# A nanobody on the helical face of a PhoU domain protein

A glutamine sits in the middle of the site on this target, a bacterial PhoU domain-containing protein, with leucines beside it and arginines around its edge. The binder was a 115-residue nanobody, edited by a script one position at a time. Every structure and outcome here reflects how a prediction model saw the interface, and nothing was measured at the bench.

Target sequence: MKAQYEERMQADLNEVRRKFQKVAVLVEDQVRDTVQALIGWDKDLANKVILGDRQVNRRIKQIDYLCHAFIIRHAPSAGHLRFASAVLRLNVALERIGDYAGTIGREVLQLTVPPRKVSLVISK

Starting nanobody: QVQLQESGGGLVQAGGSLRLSCAASGSVTEIIASTWYRQAPGKQREWVATMLDDGDTAYASSVEGRFTLSRDNAKNTVYLQMNSLKPEDTAVYYCNLAIDNRRYWGQGTQVTVSS

Predicted complex (target, then binder):
């Protein structure tokens, strides 16, 4: 019983970890594409960034749900609870980064002057 | 380990059609995003189209309305249907799949559109 319970808890934690690692890759791509879209005044790439922001947001919501379900299902000890809490805090940071990328993408669509020598400008 | 096999390229007359395939094999778990890029001789690689895991898509303005992404999840294969091809579509087309927190690239397939 105790070993089976710990195995189920660890499996759920590993699923959260795996899903978080996937969204981190997507956020990395978003940042890279955002910089390239801004520097190159690339409206097509800006639209790709806006599309990708939707996926990041969906997956962050999924991870948030899994973390809360994990806490409810297992009533974890302090070590595992601290892990779930850390993932929840990191989710907020990743969502914020994704939102900034999407905002910059939308600003690139509105630019009327090529940004050949323009520094990165963050609106909002 | 994941391997991508691209196919469907070739020579076609302007106005013609081709369907590119990108088949993933090996330890394929979940395809999170599917992207096609292309690179013409002497030019930088450019984004062509992306499909997300929920089926949402976006296309570069130069191909929108002419190119369509689709997928067969049972075969771990993504397709790019290219209609009304123009000489400026001539390029090496690369498939990029995001799978299990890594990105995989195909070797490229040549598409040549003659006038």
């Amino acid at each position: 019983m105790k070993a089976q319970y710990e195995e189920r808890m660890q499996a759920d934690l590993n699923e959260v970890r795996r899903k978080f690692q996937k969204v981190a890759v997507l956020v990395e791509d978003q940042v890279r594409d955002t910089v390239q879209a801004l520097i190159g005044w690339d409206k097509d790439l800006a639209n790709k960034v806006i599309l990708g922001d939707r996926q990041v947001n969906r997956r962050i919501k999924q991870i948030d749900y899994l973390c809360h379900a994990f806490i409810i299902r297992h009533a974890p000890s302090a070590g595992h609870l601290r892990f779930a809490s850390a993932v929840l805090r990191l989710n907020v940071a990743l969502e914020r980064i994704g939102d900034y990328a999407g905002t910059i993408g939308r600003e690139v669509l509105q630019l009327t002057v090529p940004p050949r020598k323009v520094s990165l400008v963050i609106s909002k | 380990q994941v391997q991508l096999q691209e196919s469907g390229g070739g020579l076609v007359q302007a106005g013609g059609s081709l369907r590119l395939s990108c088949a993933a094999s090996g330890s394929v778990t979940e395809i999170i995003a599917s992207t096609w890029y292309r690179q013409a001789p002497g030019k930088q690689r450019e984004w062509v189209a992306t499909m997300l895991d929920d089926g949402d898509t976006a296309y570069a303005s130069s191909v929108e309305g002419r190119f369509t992404l689709s997928r067969d999840n049972a075969k771990n294969t993504v397709y790019l249907q290219m209609n009304s091809l123009k000489p400026e579509d001539t390029a090496v087309y690369y498939c990029n799949l995001a799978i299990d927190n890594r990105r995989y690239w195909g070797q490229g397939t040549q598409v040549t559109v003659s006038s």

Numbering runs sequentially along each chain and follows no antibody scheme. At the start, CDR1 and CDR2 met that glutamine, the target's Q55, and its neighbours, while the framework lay against the target's D44 and K48. Each round edited the incumbent, the best design up to that point.

## CDR2 and the arginine edge

The first round was D54Y. The binder's D54 lay against the target's R58 and formed a salt bridge with it. The variant was predicted to perform far worse than the incumbent. It could not be placed reliably, but tyrosine gives up the negative charge and adds bulk, and either could have spoiled the pairing.

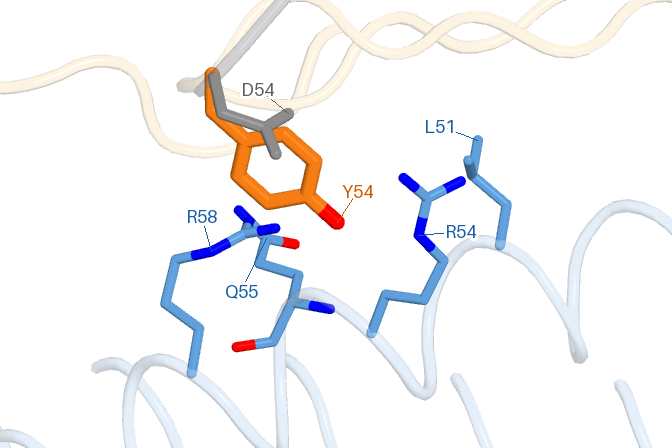
D54Y beside the target's L51, R54, Q55 and R58, with the old side chain gray, the new one orange and target residues blue. Throughout, dashed lines are the polar contacts of just the one model drawn; the text counts only contacts that most of the models share.

T57I changed a CDR2 threonine that only grazed the target's L51. Predicted binding was far weaker, and no dependable pose emerged. So slight a contact does not explain the loss; perhaps the threonine helped shape the loop.

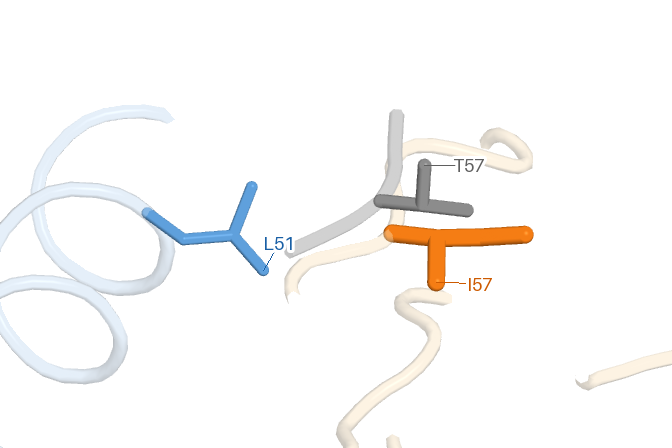
T57I near the target's L51.

D53E lengthened a binder aspartate that hydrogen-bonded to the target's Q55 and formed salt bridges with R58 and R59. The modelled complex weakened, and its arrangement was uncertain. Since the charge was unchanged, the position probably depended on the carboxylate's reach.

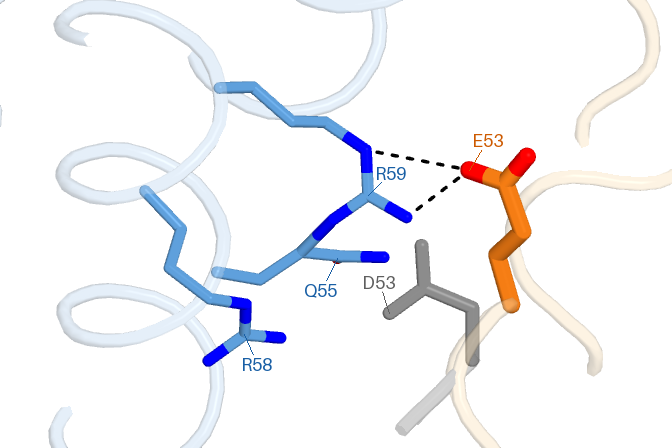
D53E with the target's Q55, R58 and R59.

D56Q replaced another CDR2 aspartate, this one at the fringe of the target's L51 and R54. The variant fared far worse in the prediction and found no convincing placement. The acid may have mattered more to the nearby arginine than its light contact suggested.

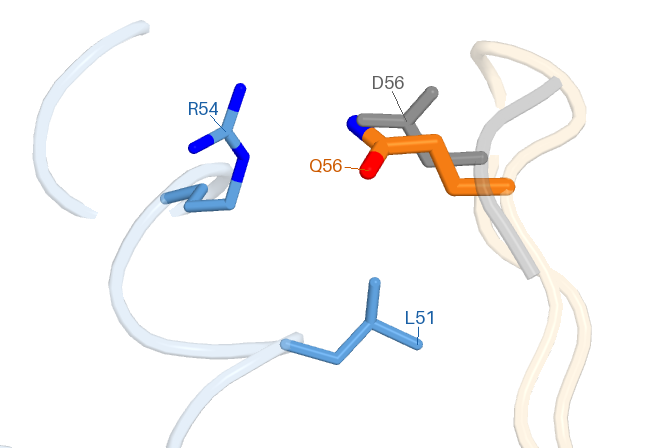
D56Q near the target's L51 and R54.

## CDR3 and the flanking helix

R103H altered a CDR3 arginine that lay against the target's D29 in a salt bridge, but also sat near the like charge of R32. The variant was predicted to bind about as tightly as the incumbent and was not kept. Histidine stayed against D29 and hydrogen-bonded to it. Losing the salt bridge may have been offset by relief from repulsion.

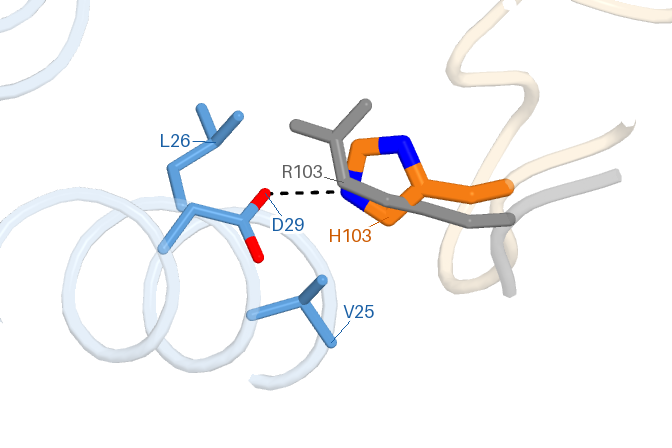
R103H with the target's V25, L26 and D29.

A98I enlarged a CDR3 alanine that had no consistent contact with the target. The modelled complex strengthened, and the variant became the incumbent. Isoleucine just reached the target's V25, L26 and D29. It may have filled space beside the hydrophobic residues or steadied the loop, though such light contacts leave the reason open.

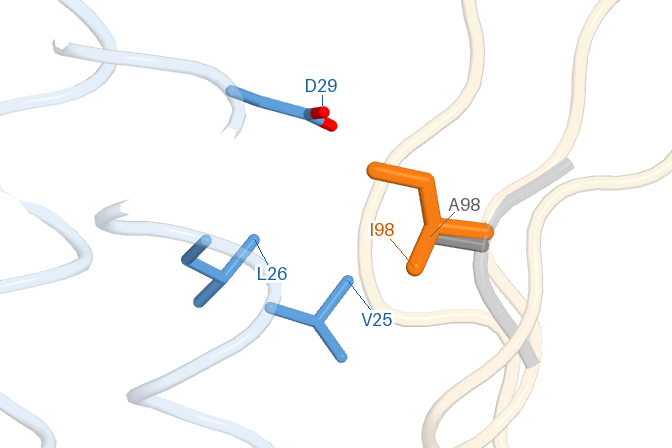
A98I facing the target's V25, L26 and D29.

## CDR1, CDR2 and the leucines

I32S shrank a CDR1 isoleucine that rested on the target's L26 and R59 while its backbone hydrogen-bonded to Q55. Predicted performance fell far below the incumbent's, with no trustworthy pose. Serine retains the backbone groups, so the missing hydrophobic side chain was the likelier cause.

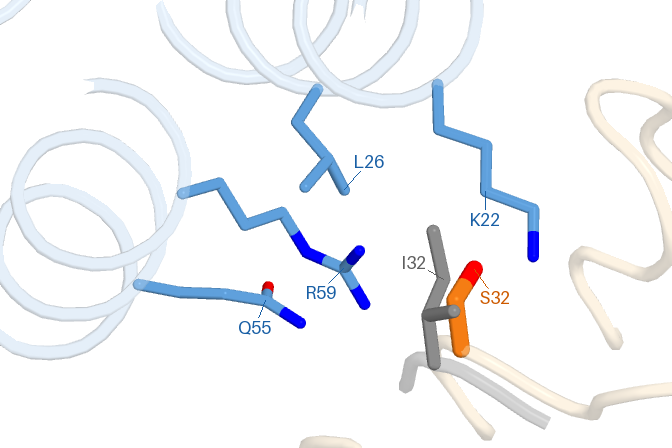
I32S with the target's K22, L26, Q55 and R59.

A58K put a long, charged side chain where a CDR2 alanine sat against the target's L51. The variant was expected to bind less tightly. Lysine touched the target's N47 as well as L51, but elsewhere the binder's I32 lost its packing against R59, and D100 its packing against K22. The larger residue may have nudged the nanobody out of its seat.

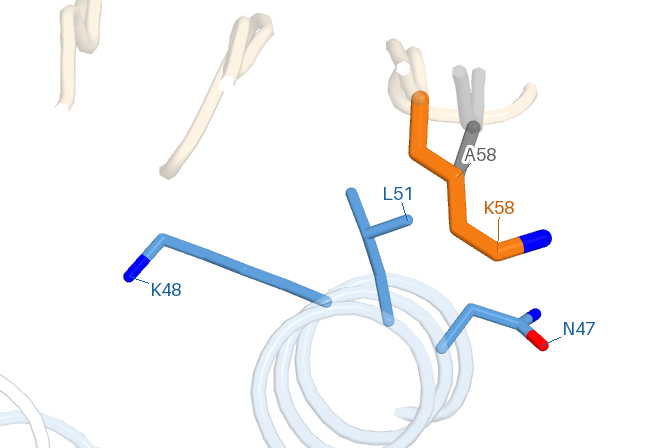
A58K with the target's N47, K48 and L51.

D56I returned to the binder's D56, which in this incumbent formed a salt bridge with the target's R54. The computed complex weakened sharply. Isoleucine leaned on L51, and the salt bridge was gone. With both a polar and a hydrophobic replacement faring badly, the negative charge looked like the important feature.

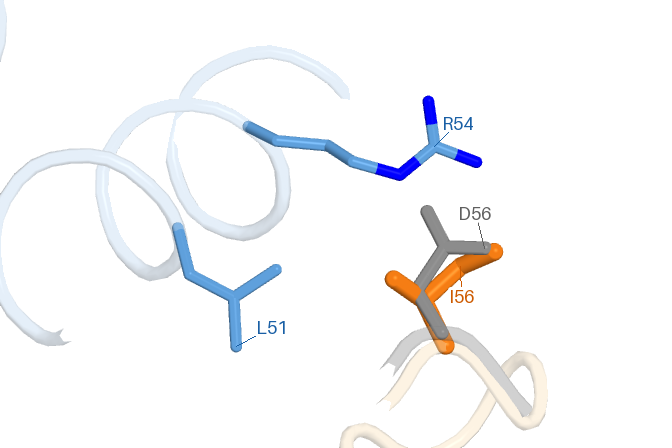
D56I beside the target's L51 and R54.

I32R offered a large, charged residue in place of the binder isoleucine lying on the target's L26 and R59. The variant was predicted to perform far worse and had no reliable placement. As with serine, a compact hydrophobic contact was probably lost, and the target's K22 and R59 could also have repelled the arginine.

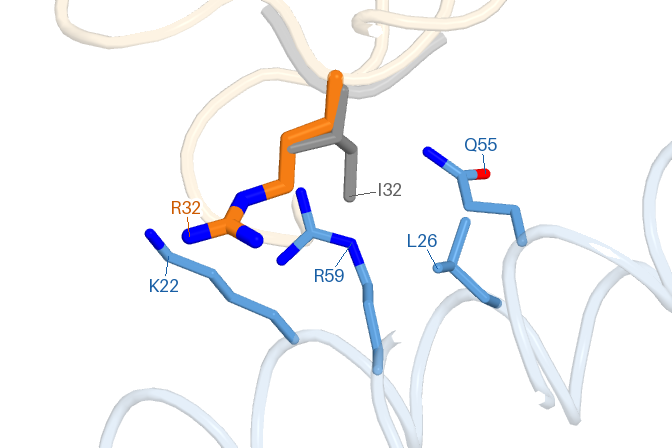
I32R laid onto the earlier design's pose, with the target's K22, L26, Q55 and R59.

## The tip of CDR3

D100N neutralized a CDR3 aspartate that lay along the target's K22 and formed a salt bridge with it. Predicted binding was far weaker, and the pose was unresolved. Asparagine is nearly the same size and shape, which pointed to the charge as the missing ingredient.

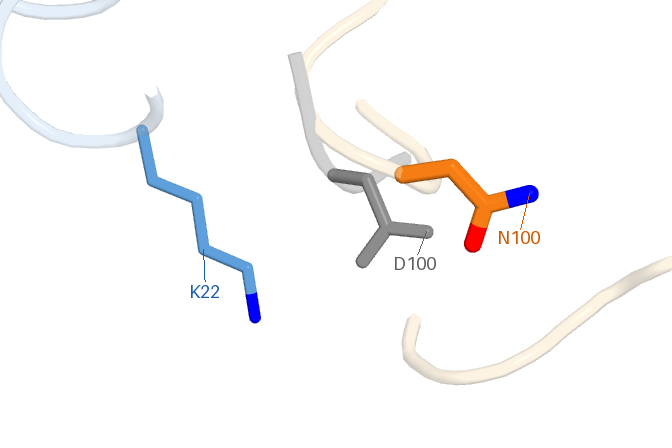
D100N laid onto the earlier design's pose, beside the target's K22.

N101R changed the next binder residue, an asparagine that brushed the target's Q21 and V25. The modelled complex strengthened, and this variant took over as incumbent. Arginine made the same faint contacts, but the pose shifted. The binder's D53 gained a salt bridge to K22, and D54 gained one to R59 along with a hydrogen bond to Q55. Meanwhile the binder's E30 lost its salt bridge to R59, and I32 lost its contacts with Q55 and R59. The gain may have come from this reseating, since the arginine's own contacts did not explain it.

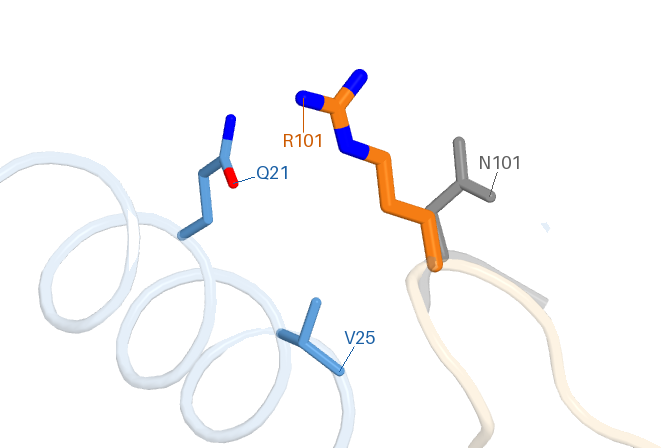
N101R near the target's Q21 and V25, with the old binder laid onto the variant's pose.

## Around the central glutamine

I32Q edited the CDR1 isoleucine, which now rested on the target's V25 and L26. The variant performed far worse in the prediction and could not be positioned with any certainty. Glutamine is uncharged and closer to isoleucine in size than the earlier replacements, so hydrophobic character seemed to be the common requirement.

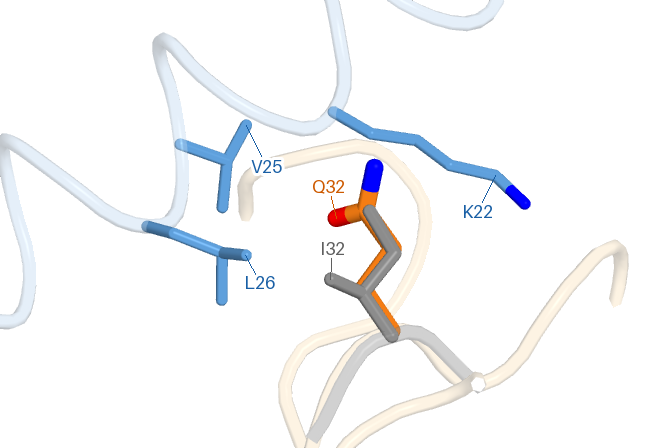
I32Q laid onto the earlier design's pose, with the target's K22, V25 and L26.

L52I moved the branch point of a CDR2 leucine that lay against the target's Q55. The variant was predicted to bind far less tightly, and no settled pose appeared. Branching nearer the backbone may have fitted poorly in this incumbent, though the contacts offered no clear explanation.

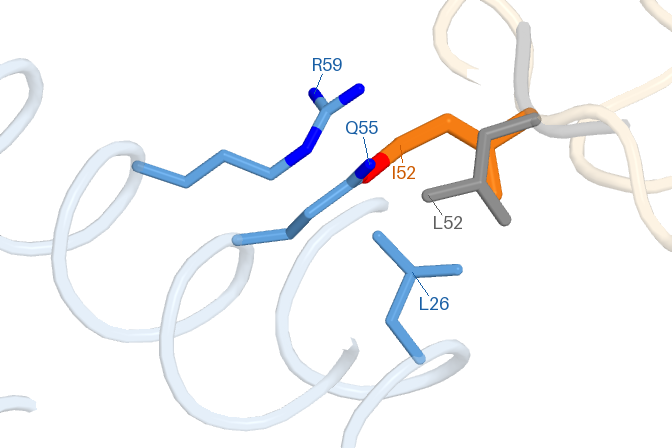
L52I with the target's L26, Q55 and R59.

A33Q extended a CDR1 alanine that made no lasting contact with the target. The computed complex strengthened, and the edit was carried forward. Glutamine hydrogen-bonded to the target's Q55, and the pose shifted again. The binder's E30 and I32 recovered the contacts they had lost with N101R, while D53 and D54 gave up those they had gained. The new hydrogen bond plausibly anchored CDR1 in something like its earlier seat.

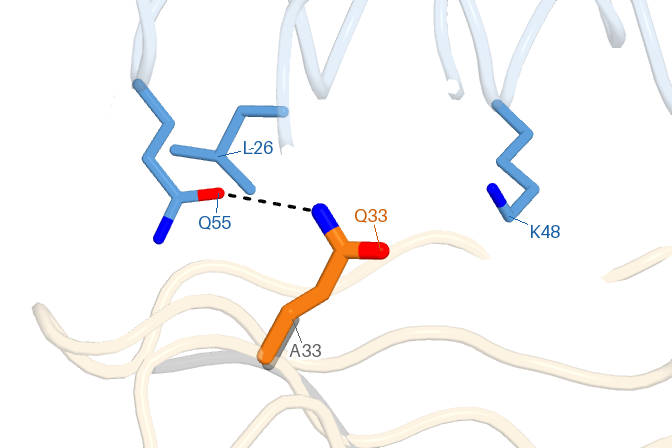
A33Q with the target's L26, K48 and Q55, the old binder laid onto the variant's pose.

D53E was then tried on this incumbent, where the binder's aspartate engaged the target's Q55, R58 and R59. The variant was predicted to perform worse. Glutamate kept the salt bridge to R59 but lost R58 and the hydrogen bond to Q55. That fitted the earlier inference that the shorter acid held its carboxylate in the better place.

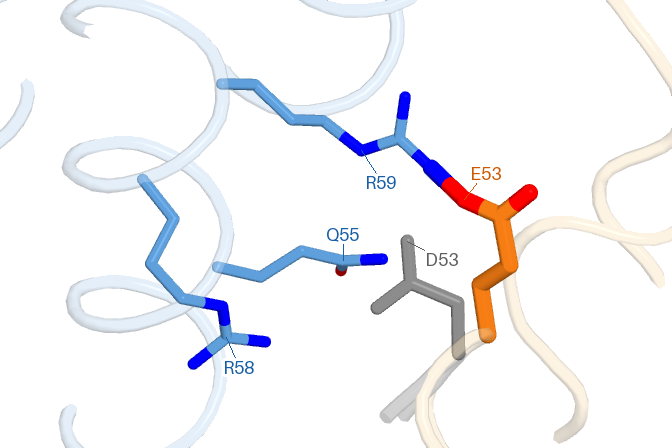
D53E with the target's Q55, R58 and R59.

L52I also came up again, with the binder's leucine now against both L51 and Q55 of the target. Predicted binding was about as tight as the incumbent's, and the edit was not kept. Isoleucine preserved both contacts, and the binder's D53 gained packing against Q55. Only A33Q separated this background from the one in the earlier L52I round, so Q33 may have steadied the interface enough to absorb the change.

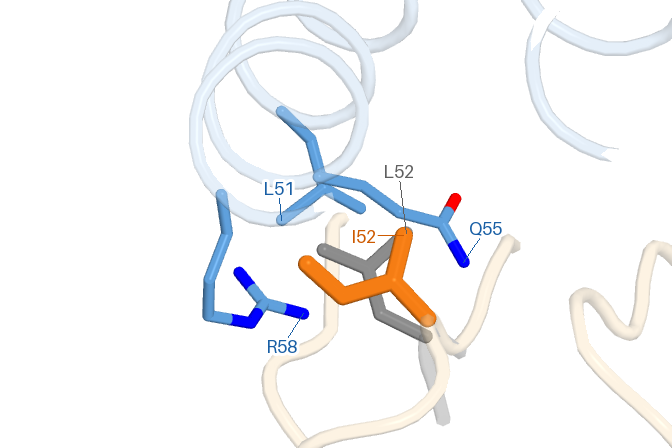
L52I with the target's L51, Q55 and R58.

## The assembled interface

The best design carried A33Q/A98I/N101R. It was predicted to bind far better than the starting nanobody, with a confidently modelled interface. In that model the binder's R101 hydrogen-bonded to the target's Q21 and lay against Q21 and K22, a closer engagement than when it was introduced.

Final nanobody: QVQLQESGGGLVQAGGSLRLSCAASGSVTEIIQSTWYRQAPGKQREWVATMLDDGDTAYASSVEGRFTLSRDNAKNTVYLQMNSLKPEDTAVYYCNLIIDRRRYWGQGTQVTVSS

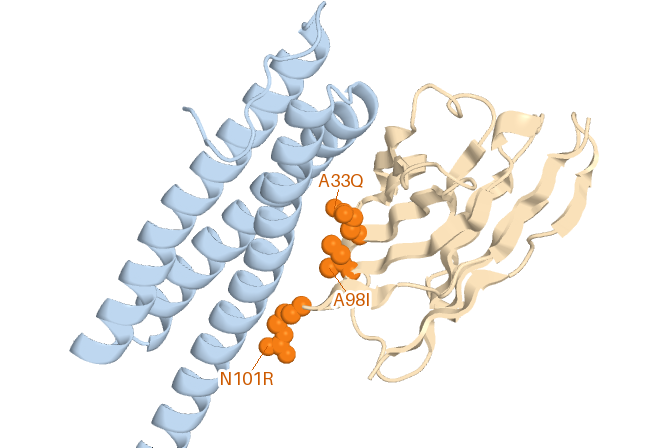
The whole final complex, with the target pale blue, the binder pale orange and the side chains that differ from the start shown as orange spheres.

## What the target asks of a binder

The predictions favored acids facing the target's basic residues: binder D53 toward R58 and R59, D54 toward R58, D56 toward R54 and D100 toward K22. Every uncharged replacement tried among these was costly, and at 53 even glutamate fell short. The binder's E30 also paired with K22 and R59, and framework residues W47, A60 and S61 met the target around D44, but none of these was tested.

At the centre, the models preferred hydrophobic I32 against the target's L26, Q33 hydrogen-bonded to Q55, and small A58 against L51. Leucine was the safer choice at binder position 52, where isoleucine was tolerated only alongside Q33. In CDR3 they favored I98 and R101, while 103 accepted arginine or histidine opposite the target's D29. The changes to avoid, by these predictions, were removing the tested acids, putting polar or charged side chains at 32, crowding 58 with lysine, and replacing T57 with isoleucine.